Designing a minibinder against an actinomycete protein-tyrosine-phosphatase

The most distinctive residue at this site on the phosphatase is a loop tryptophan, offering a broad aromatic face. Elsewhere the site has tyrosines and aspartates in loops, and arginines on a helix. All structures and outcomes here are model predictions, and none comes from an experiment.

Target: MAVVGELHVSFVCTGNICRSPMAEKIFAMHLSRAGLADRVRVSSAGTGAWHVGDDADTRTTATLRKYGYTTGHIAAALGADHRDADLLIALDTSHERELARLGVPSDRRRLLRSFHPAADGPDVPDPYYGDTADFELVRDQIEAAMPGLLDWVRDALGLPAQPPDPLLDRRI

Starting 77-residue minibinder: QFISESKIERKKKIEKKIDEADDWFIEQQMELQEEWDKYKSTGKLDEEVRKEIKKKAHEIQKKYWIEKKQLEKELKQ

Predicted structure:
Amino acid sequence: MAVVGELHVSFVCTGNICRSPMAEKIFAMHLSRAGLADRVRVSSAGTGAWHVGDDADTRTTATLRKYGYTTGHIAAALGADHRDADLLIALDTSHERELARLGVPSDRRRLLRSFHPAADGPDVPDPYYGDTADFELVRDQIEAAMPGLLDWVRDALGLPAQPPDPLLDRRI
Amino acid sequence: QFISESKIERKKKIEKKIDEADDWFIEQQMELQEEWDKYKSTGKLDEEVRKEIKKKAHEIQKKYWIEKKQLEKELKQ
């Protein structure tokens, strides 16, 4: 028995209170449903330090609860453990640019929405300055990227591809 | 084949503005992080300083958010 296929995937946004904690919890649920939870470690972190130690934004928690995801998050700053992940997933182009500035190789960093081929733009916009609909949009955009991300995970683990998912064709 | 040269150049111009907005945002974040780290290392990162830096961070983030929403809207044209 080996520790084969242990992958670390880390989501990165600015404060680690809205977008990346939501992505972390959503992806964890998809991994569980796919039978991959014990093979993939998931984390998230912020490029800024000012929220370190804070809970997720209450609106993030409310959205997670509404759709039945797990909750419970403490904001962390992007550290060496996160930078060593097998894949770092940036929520917008500024996060990807910061990962590049920090020396993360291009083959270990991706925009979240790059996993959704029909996406109408590169970013998951920051919902902090918006309302419930903006948090709902973030949830929907993360969900639309999950089939493509799971395909990446399966390929990285040497597992068979899954049939195409209709969500990959949604333009949101 | 039928995407005009002017549409391609317009998209490149918008994409360059996005790069510039991202660079501006990263520079602002780095300056603020340096201020935070200085207060932390000197033991002066009290609650009032933390609130002030968080306020600055959100002002910067909101300016970036407004700019990025506009640029992405133009990109979809």

Two binder helices meet the target. Each mutant adds its replacements to the best design so far, initially the starting sequence, and is compared with it.

D22N with H58S and K62Y is likely to be very detrimental to binding. On helix 1, N22 loses the aspartate's hold on target T93 and S94. On helix 2, S58 and Y62 still reach target Y129, but the small serine gives up target H51 and Y128. Either loss could matter.

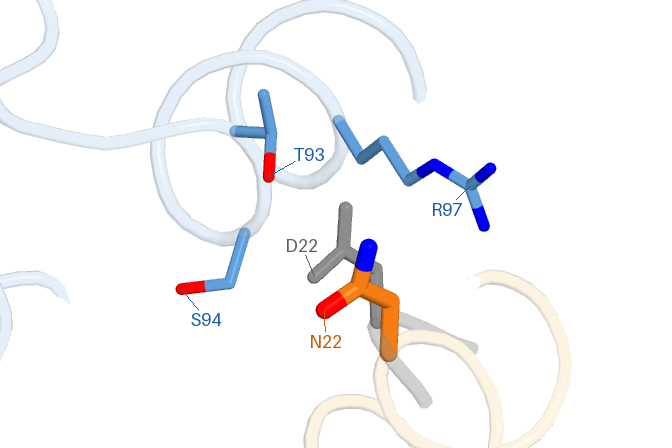
D22N beside target T93, S94 and R97, with the old side chain gray, the new one orange and target residues blue. Each close-up shows one of several predicted models, with close polar atoms joined by dashes; only those that persist from model to model count as bonds in the text.

If D19H and L32F are applied, binding is predicted to go down. H19 trades a salt bridge to target R97 for a hydrogen bond, while F32 lies against target W50 as leucine did. Binder D22 also slips off target T93 and S94, a possible indirect cost.

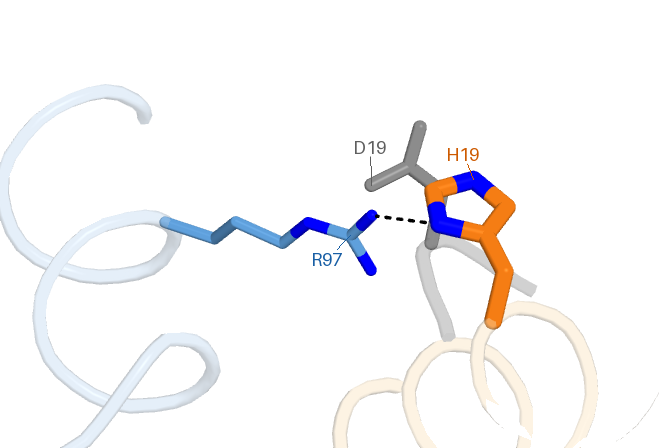
D19H with target R97.

Our model suggests that H58K, Q61Y and E72K together strongly hinder recognition. Y61 adds a hydrogen bond to target D126, and K72 turns a like-charge approach to target D123 into a salt bridge. However, K58 keeps only a backbone hydrogen bond to target Y129, so losing the histidine's ring contacts may outweigh those gains.

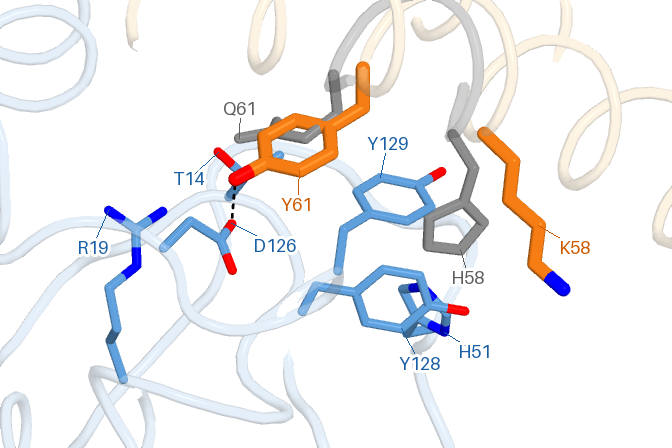
Q61Y and H58K among target T14, R19, H51, D126, Y128 and Y129.

F25K with W65R is likely to benefit binding. F25 only rested against target S94, whereas lysine also hydrogen-bonds to target T14, S94 and H95. R65 keeps the tryptophan's bond to the target's D126 backbone and, leaving Y129, gains packing on P125 and a salt bridge to D134. Both polar patches plausibly prefer flexible, basic donors to aromatic rings. The pair is carried forward.

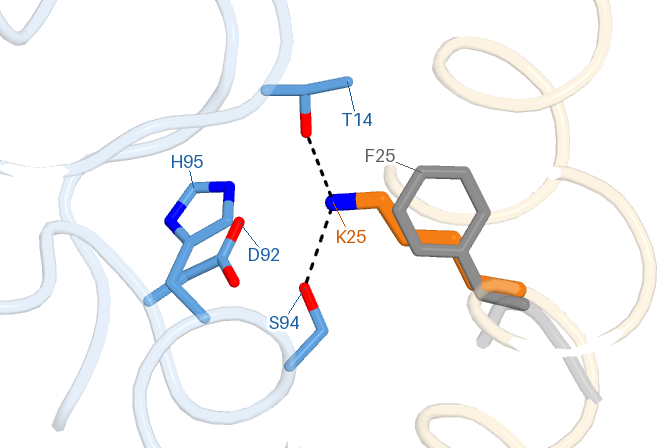
F25K near target T14, D92, S94 and H95.

With D19F, H58I and E72K applied, binding is expected to fall. F19 touches target R97 without the salt bridge, and I58 keeps target Y128 but loses H51 and Y129. K72 pairs with target D120, though it also approaches the like-charged R113.

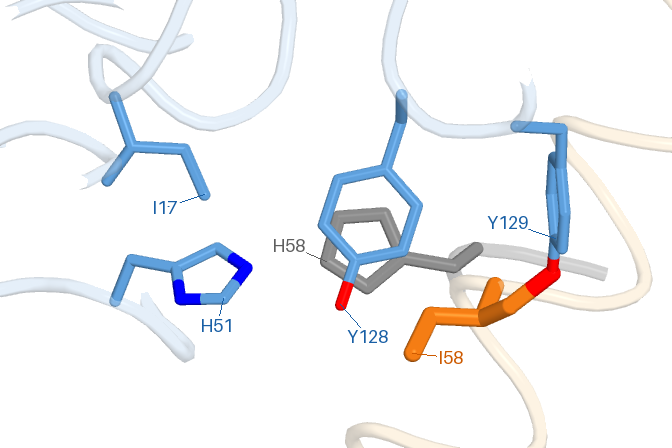
H58I near target I17, H51, Y128 and Y129.

The model suggests that D19W, W36F and E59M together leave recognition about the same. W19 retains only packing on target R97, and M59 loses glutamate's hydrogen bond to target Y129. F36 adds target A49 to its W50 contact, while binder R50 engages that loop. Gains may offset losses, or the lost bonds may matter little. None of these replacements is kept.

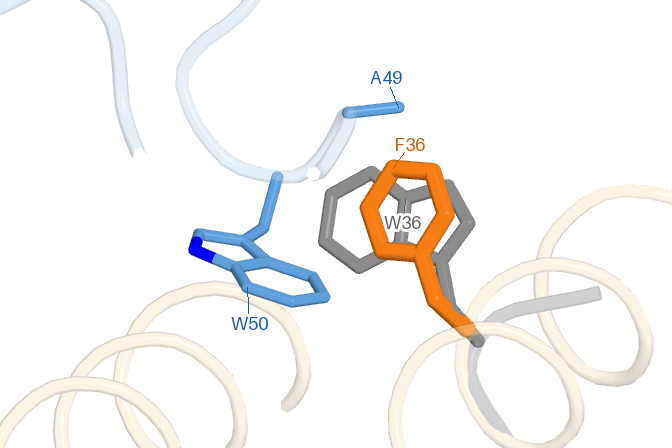
W36F with target A49 and W50.

D23W with M30Y and Q33L is likely to be very harmful to binding. Y30 reaches target E98 and R101, where methionine hardly made contact. But W23 forfeits salt bridges to target R97 and R101, and L33 cannot make glutamine's hydrogen bond to the target's A49 backbone. Added packing seems a poor substitute for these polar links.

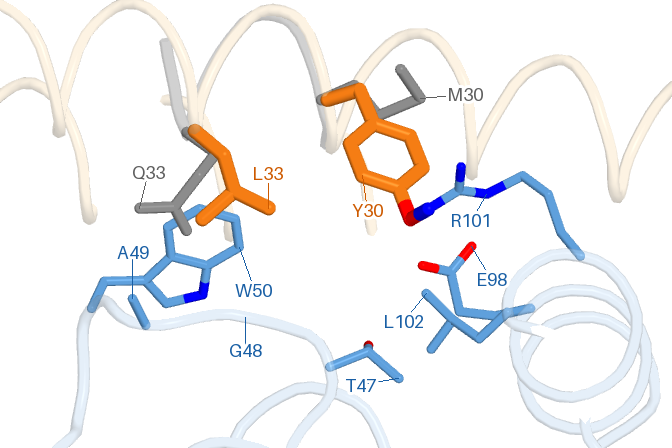
Q33L and M30Y with target A49, W50, E98 and R101.

Applying D23E and K25Y is predicted to send binding down sharply. E23 keeps the charge yet only grazes target R97, with neither salt bridge surviving. Y25 still hydrogen-bonds to target T14, but no longer to S94 or H95. Side-chain length and shape appear to matter at these helix 1 positions.

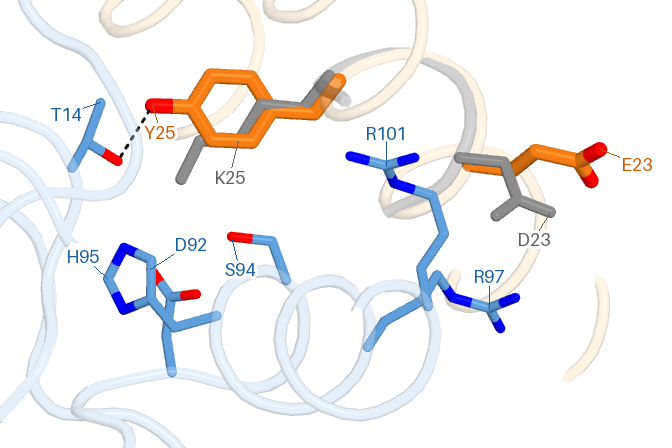
K25Y and D23E with target T14, S94, H95, R97 and R101.

Our model suggests that K25L, E59V and Q61Y severely hinder recognition. The mutant cannot be placed reliably on the target, so its contacts are unknown. Leucine cannot supply the hydrogen bonds of binder K25, valine cannot reproduce the bond from E59 to target Y129, and tyrosine may crowd the spot by target T14 and D126.

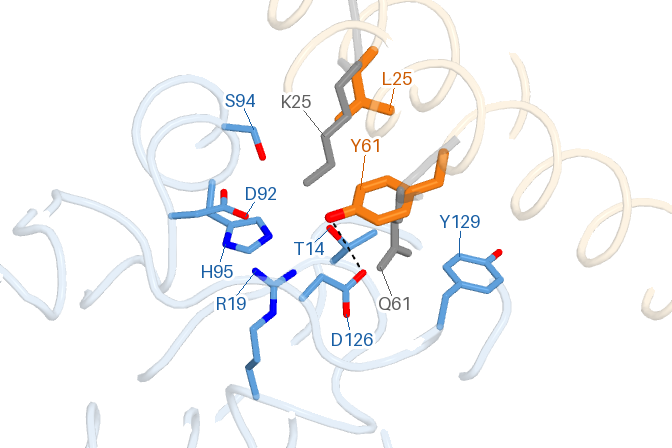
Q61Y and K25L near target T14, S94, H95 and D126.

K54Q with H58V is likely to weaken binding greatly. Binder K54 lay against target W50 and H51 and paired with D54, while binder H58 linked target H51, Y128 and Y129. Neither new residue holds a stable contact, suggesting that helix 2 loses its grip on both loops.

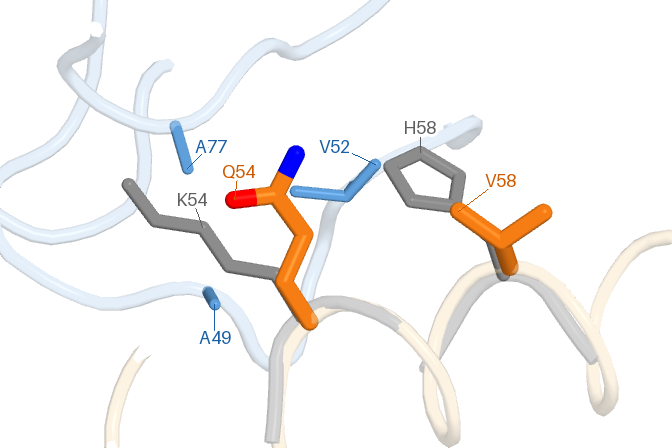
K54Q and H58V with target A49, V52 and A77, the old binder laid onto the new pose.

If E27D, Q29M and W36F are applied, binding is predicted to go up. D27 forms a salt bridge with target R101, which glutamate scarcely reached. M29 packs against target T14 as well as W50, a fitting job for a flexible nonpolar chain. F36 again adds target A49, and binder R50 again bonds to that loop's backbone and pairs with target D54. The credit cannot be divided, and all three enter the best design so far.

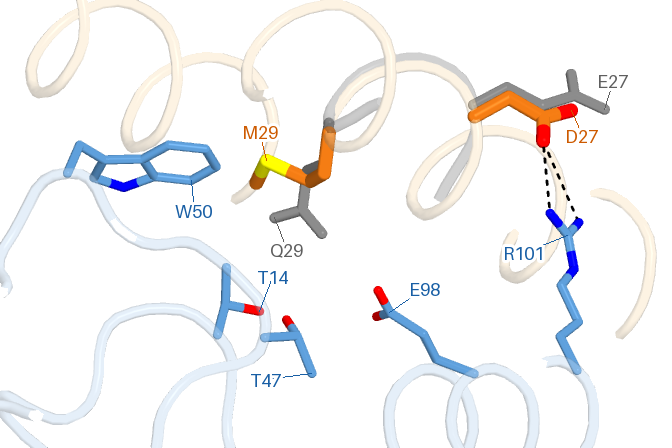
Q29M and E27D with target T14, T47, W50, E98 and R101.

The model suggests that R50E, R65N and K68T strongly impair recognition. These helix 2 replacements remove salt bridges to target D54, D134 and D123, respectively, along with hydrogen bonds, and the shorter residues make little or no contact. The acidic surface probably needs long, positive partners.

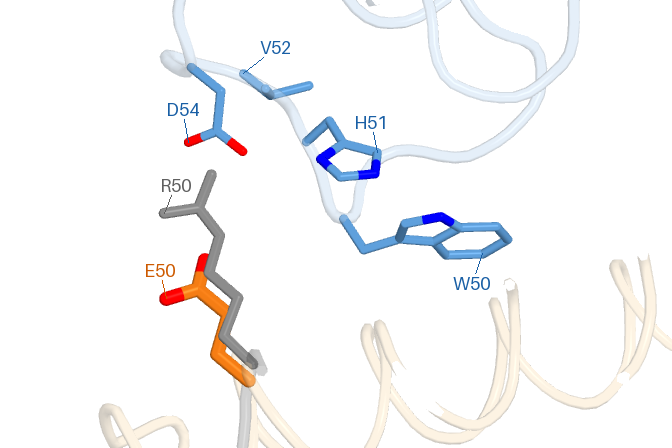
Binder R50E near target W50, H51, V52 and D54.

D22E with D23S and A57V is likely to be very detrimental to binding. No dependable pose emerges, so explanations are tentative. Glutamate may overshoot the aspartate's fit at target T93, serine cannot form salt bridges with target R97 and R101, and valine may crowd target W50 where alanine fitted.

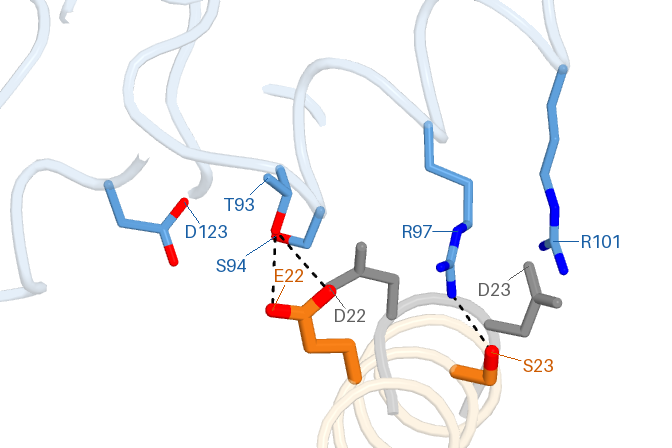
D22E and D23S near target T93, S94, R97, R101 and D123.

With K25R, R50K and R65H applied, binding is expected to drop steeply. R25 gains a salt bridge to target E98 but loses the hydrogen bond to H95. K50 lets go of the target's W50 loop, and H65 merely brushes target D126. Arginine's reach and branched hydrogen-bonding tip may matter at binder positions 50 and 65, beyond charge alone.

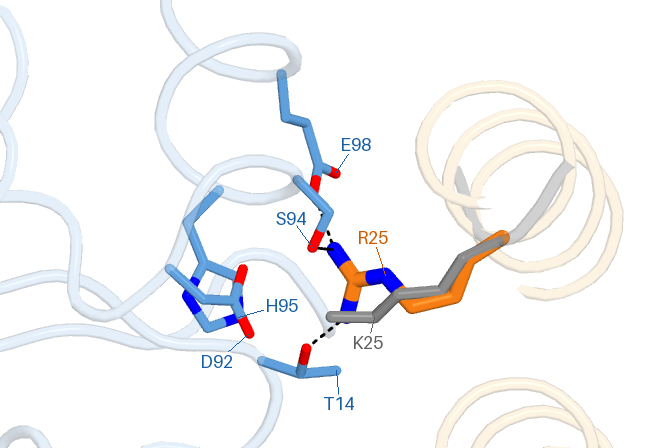
K25R with target T14, D92, S94, H95 and E98.

Our model suggests that I18Y with K62F has little effect on recognition. I18 only skimmed target T93, and Y18 finds no lasting contact. F62 rests against target Y129 as lysine did, so the charge seems dispensable there. Neither replacement is kept.

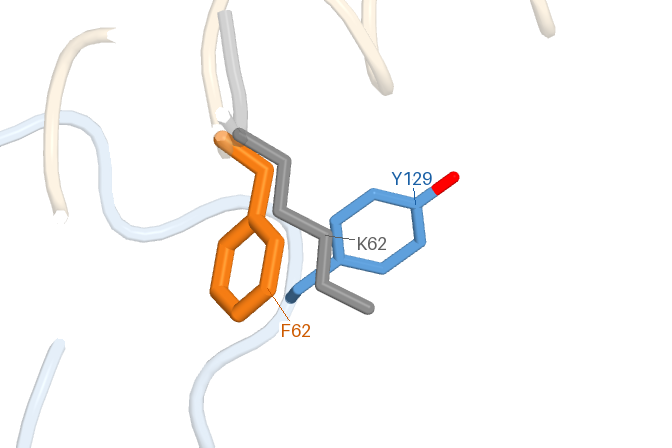
K62F with target Y129.

I18V with K62M is likely to be neutral for binding. V18 stays at the fringe of target T93, and M62 preserves the packing on target Y129, again suggesting tolerant positions. The best design so far stands.

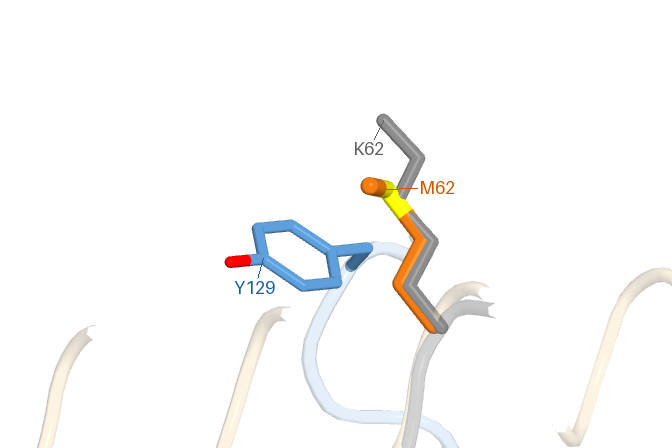
K62M with target Y129.

If D27R and E72H are applied, binding is predicted to stay about flat, and neither is kept. R27 loses the salt bridge to target R101, while H72 stays against target P122 without putting a negative charge beside D123. Either the effects cancel or both are minor.

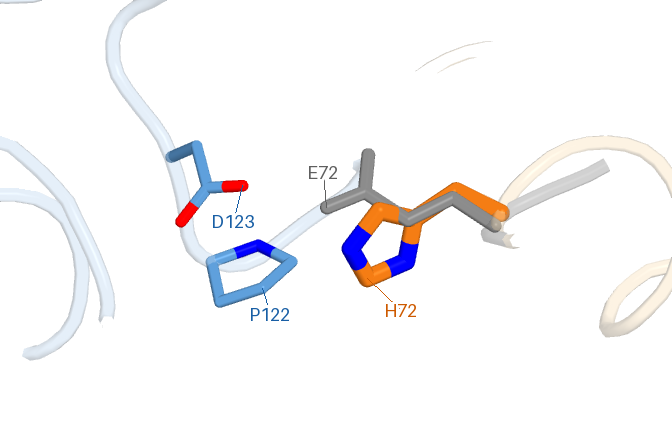
E72H with target P122 and D123.

The model suggests that H58W with K62F leaves recognition essentially unchanged, so neither is adopted. W58 lies against target Y128 and Y129, as histidine does, and F62 keeps the Y129 contact. Every mutant with a non-aromatic residue at binder position 58 fares worse, which points to a preference for a ring, although each carries other replacements.

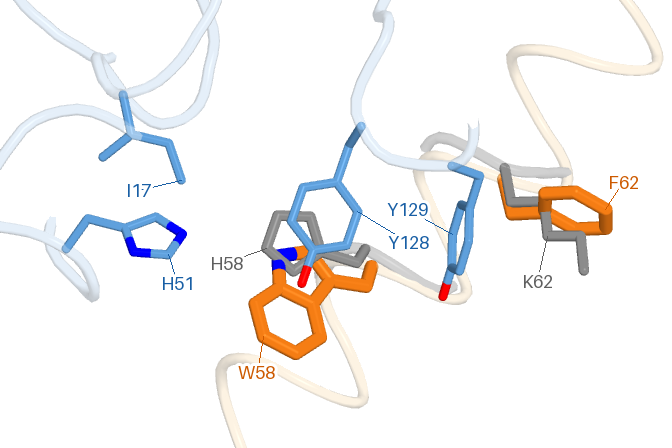
H58W and K62F with target I17, H51, Y128 and Y129.

The best design overall carries F25K, E27D, Q29M, W36F and W65R. It is predicted to bind better than the start, with a confidently modelled interface.

Final sequence: QFISESKIERKKKIEKKIDEADDWKIDQMMELQEEFDKYKSTGKLDEEVRKEIKKKAHEIQKKYRIEKKQLEKELKQ

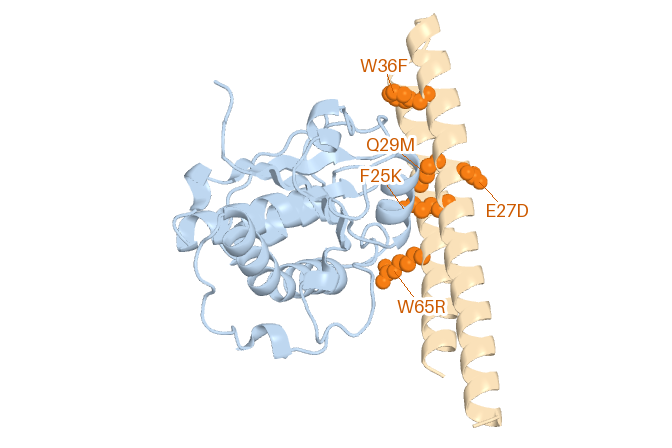
The final complex, with the target pale blue, the binder pale orange and side chains that differ from the start as orange spheres.

The predictions favor a binder that surrounds target W50 with nonpolar side chains, here M29, L32, F36, I53 and the small A57, while Q33 and R50 bond to that loop's backbone. They favor short aspartates at binder positions 22 and 23, facing target T93, R97 and R101, and lysine at 25 for target T14, S94 and H95. On helix 2, they favor long basic residues, with R50 and K54 facing target D54, R65 facing D134 and K68 facing D123. They also favor an aromatic ring at binder position 58 against the target's tyrosines, and glutamine over tyrosine at 61.

Binder positions 18 and 62 look tolerant, as may 27 and 72. The predictions argue against lengthening or neutralizing the aspartates at 22 and 23, swapping out K25, shortening the basic residues facing the target's aspartates, or removing the ring at 58. Since replacements always come in groups, each single-position preference remains an inference.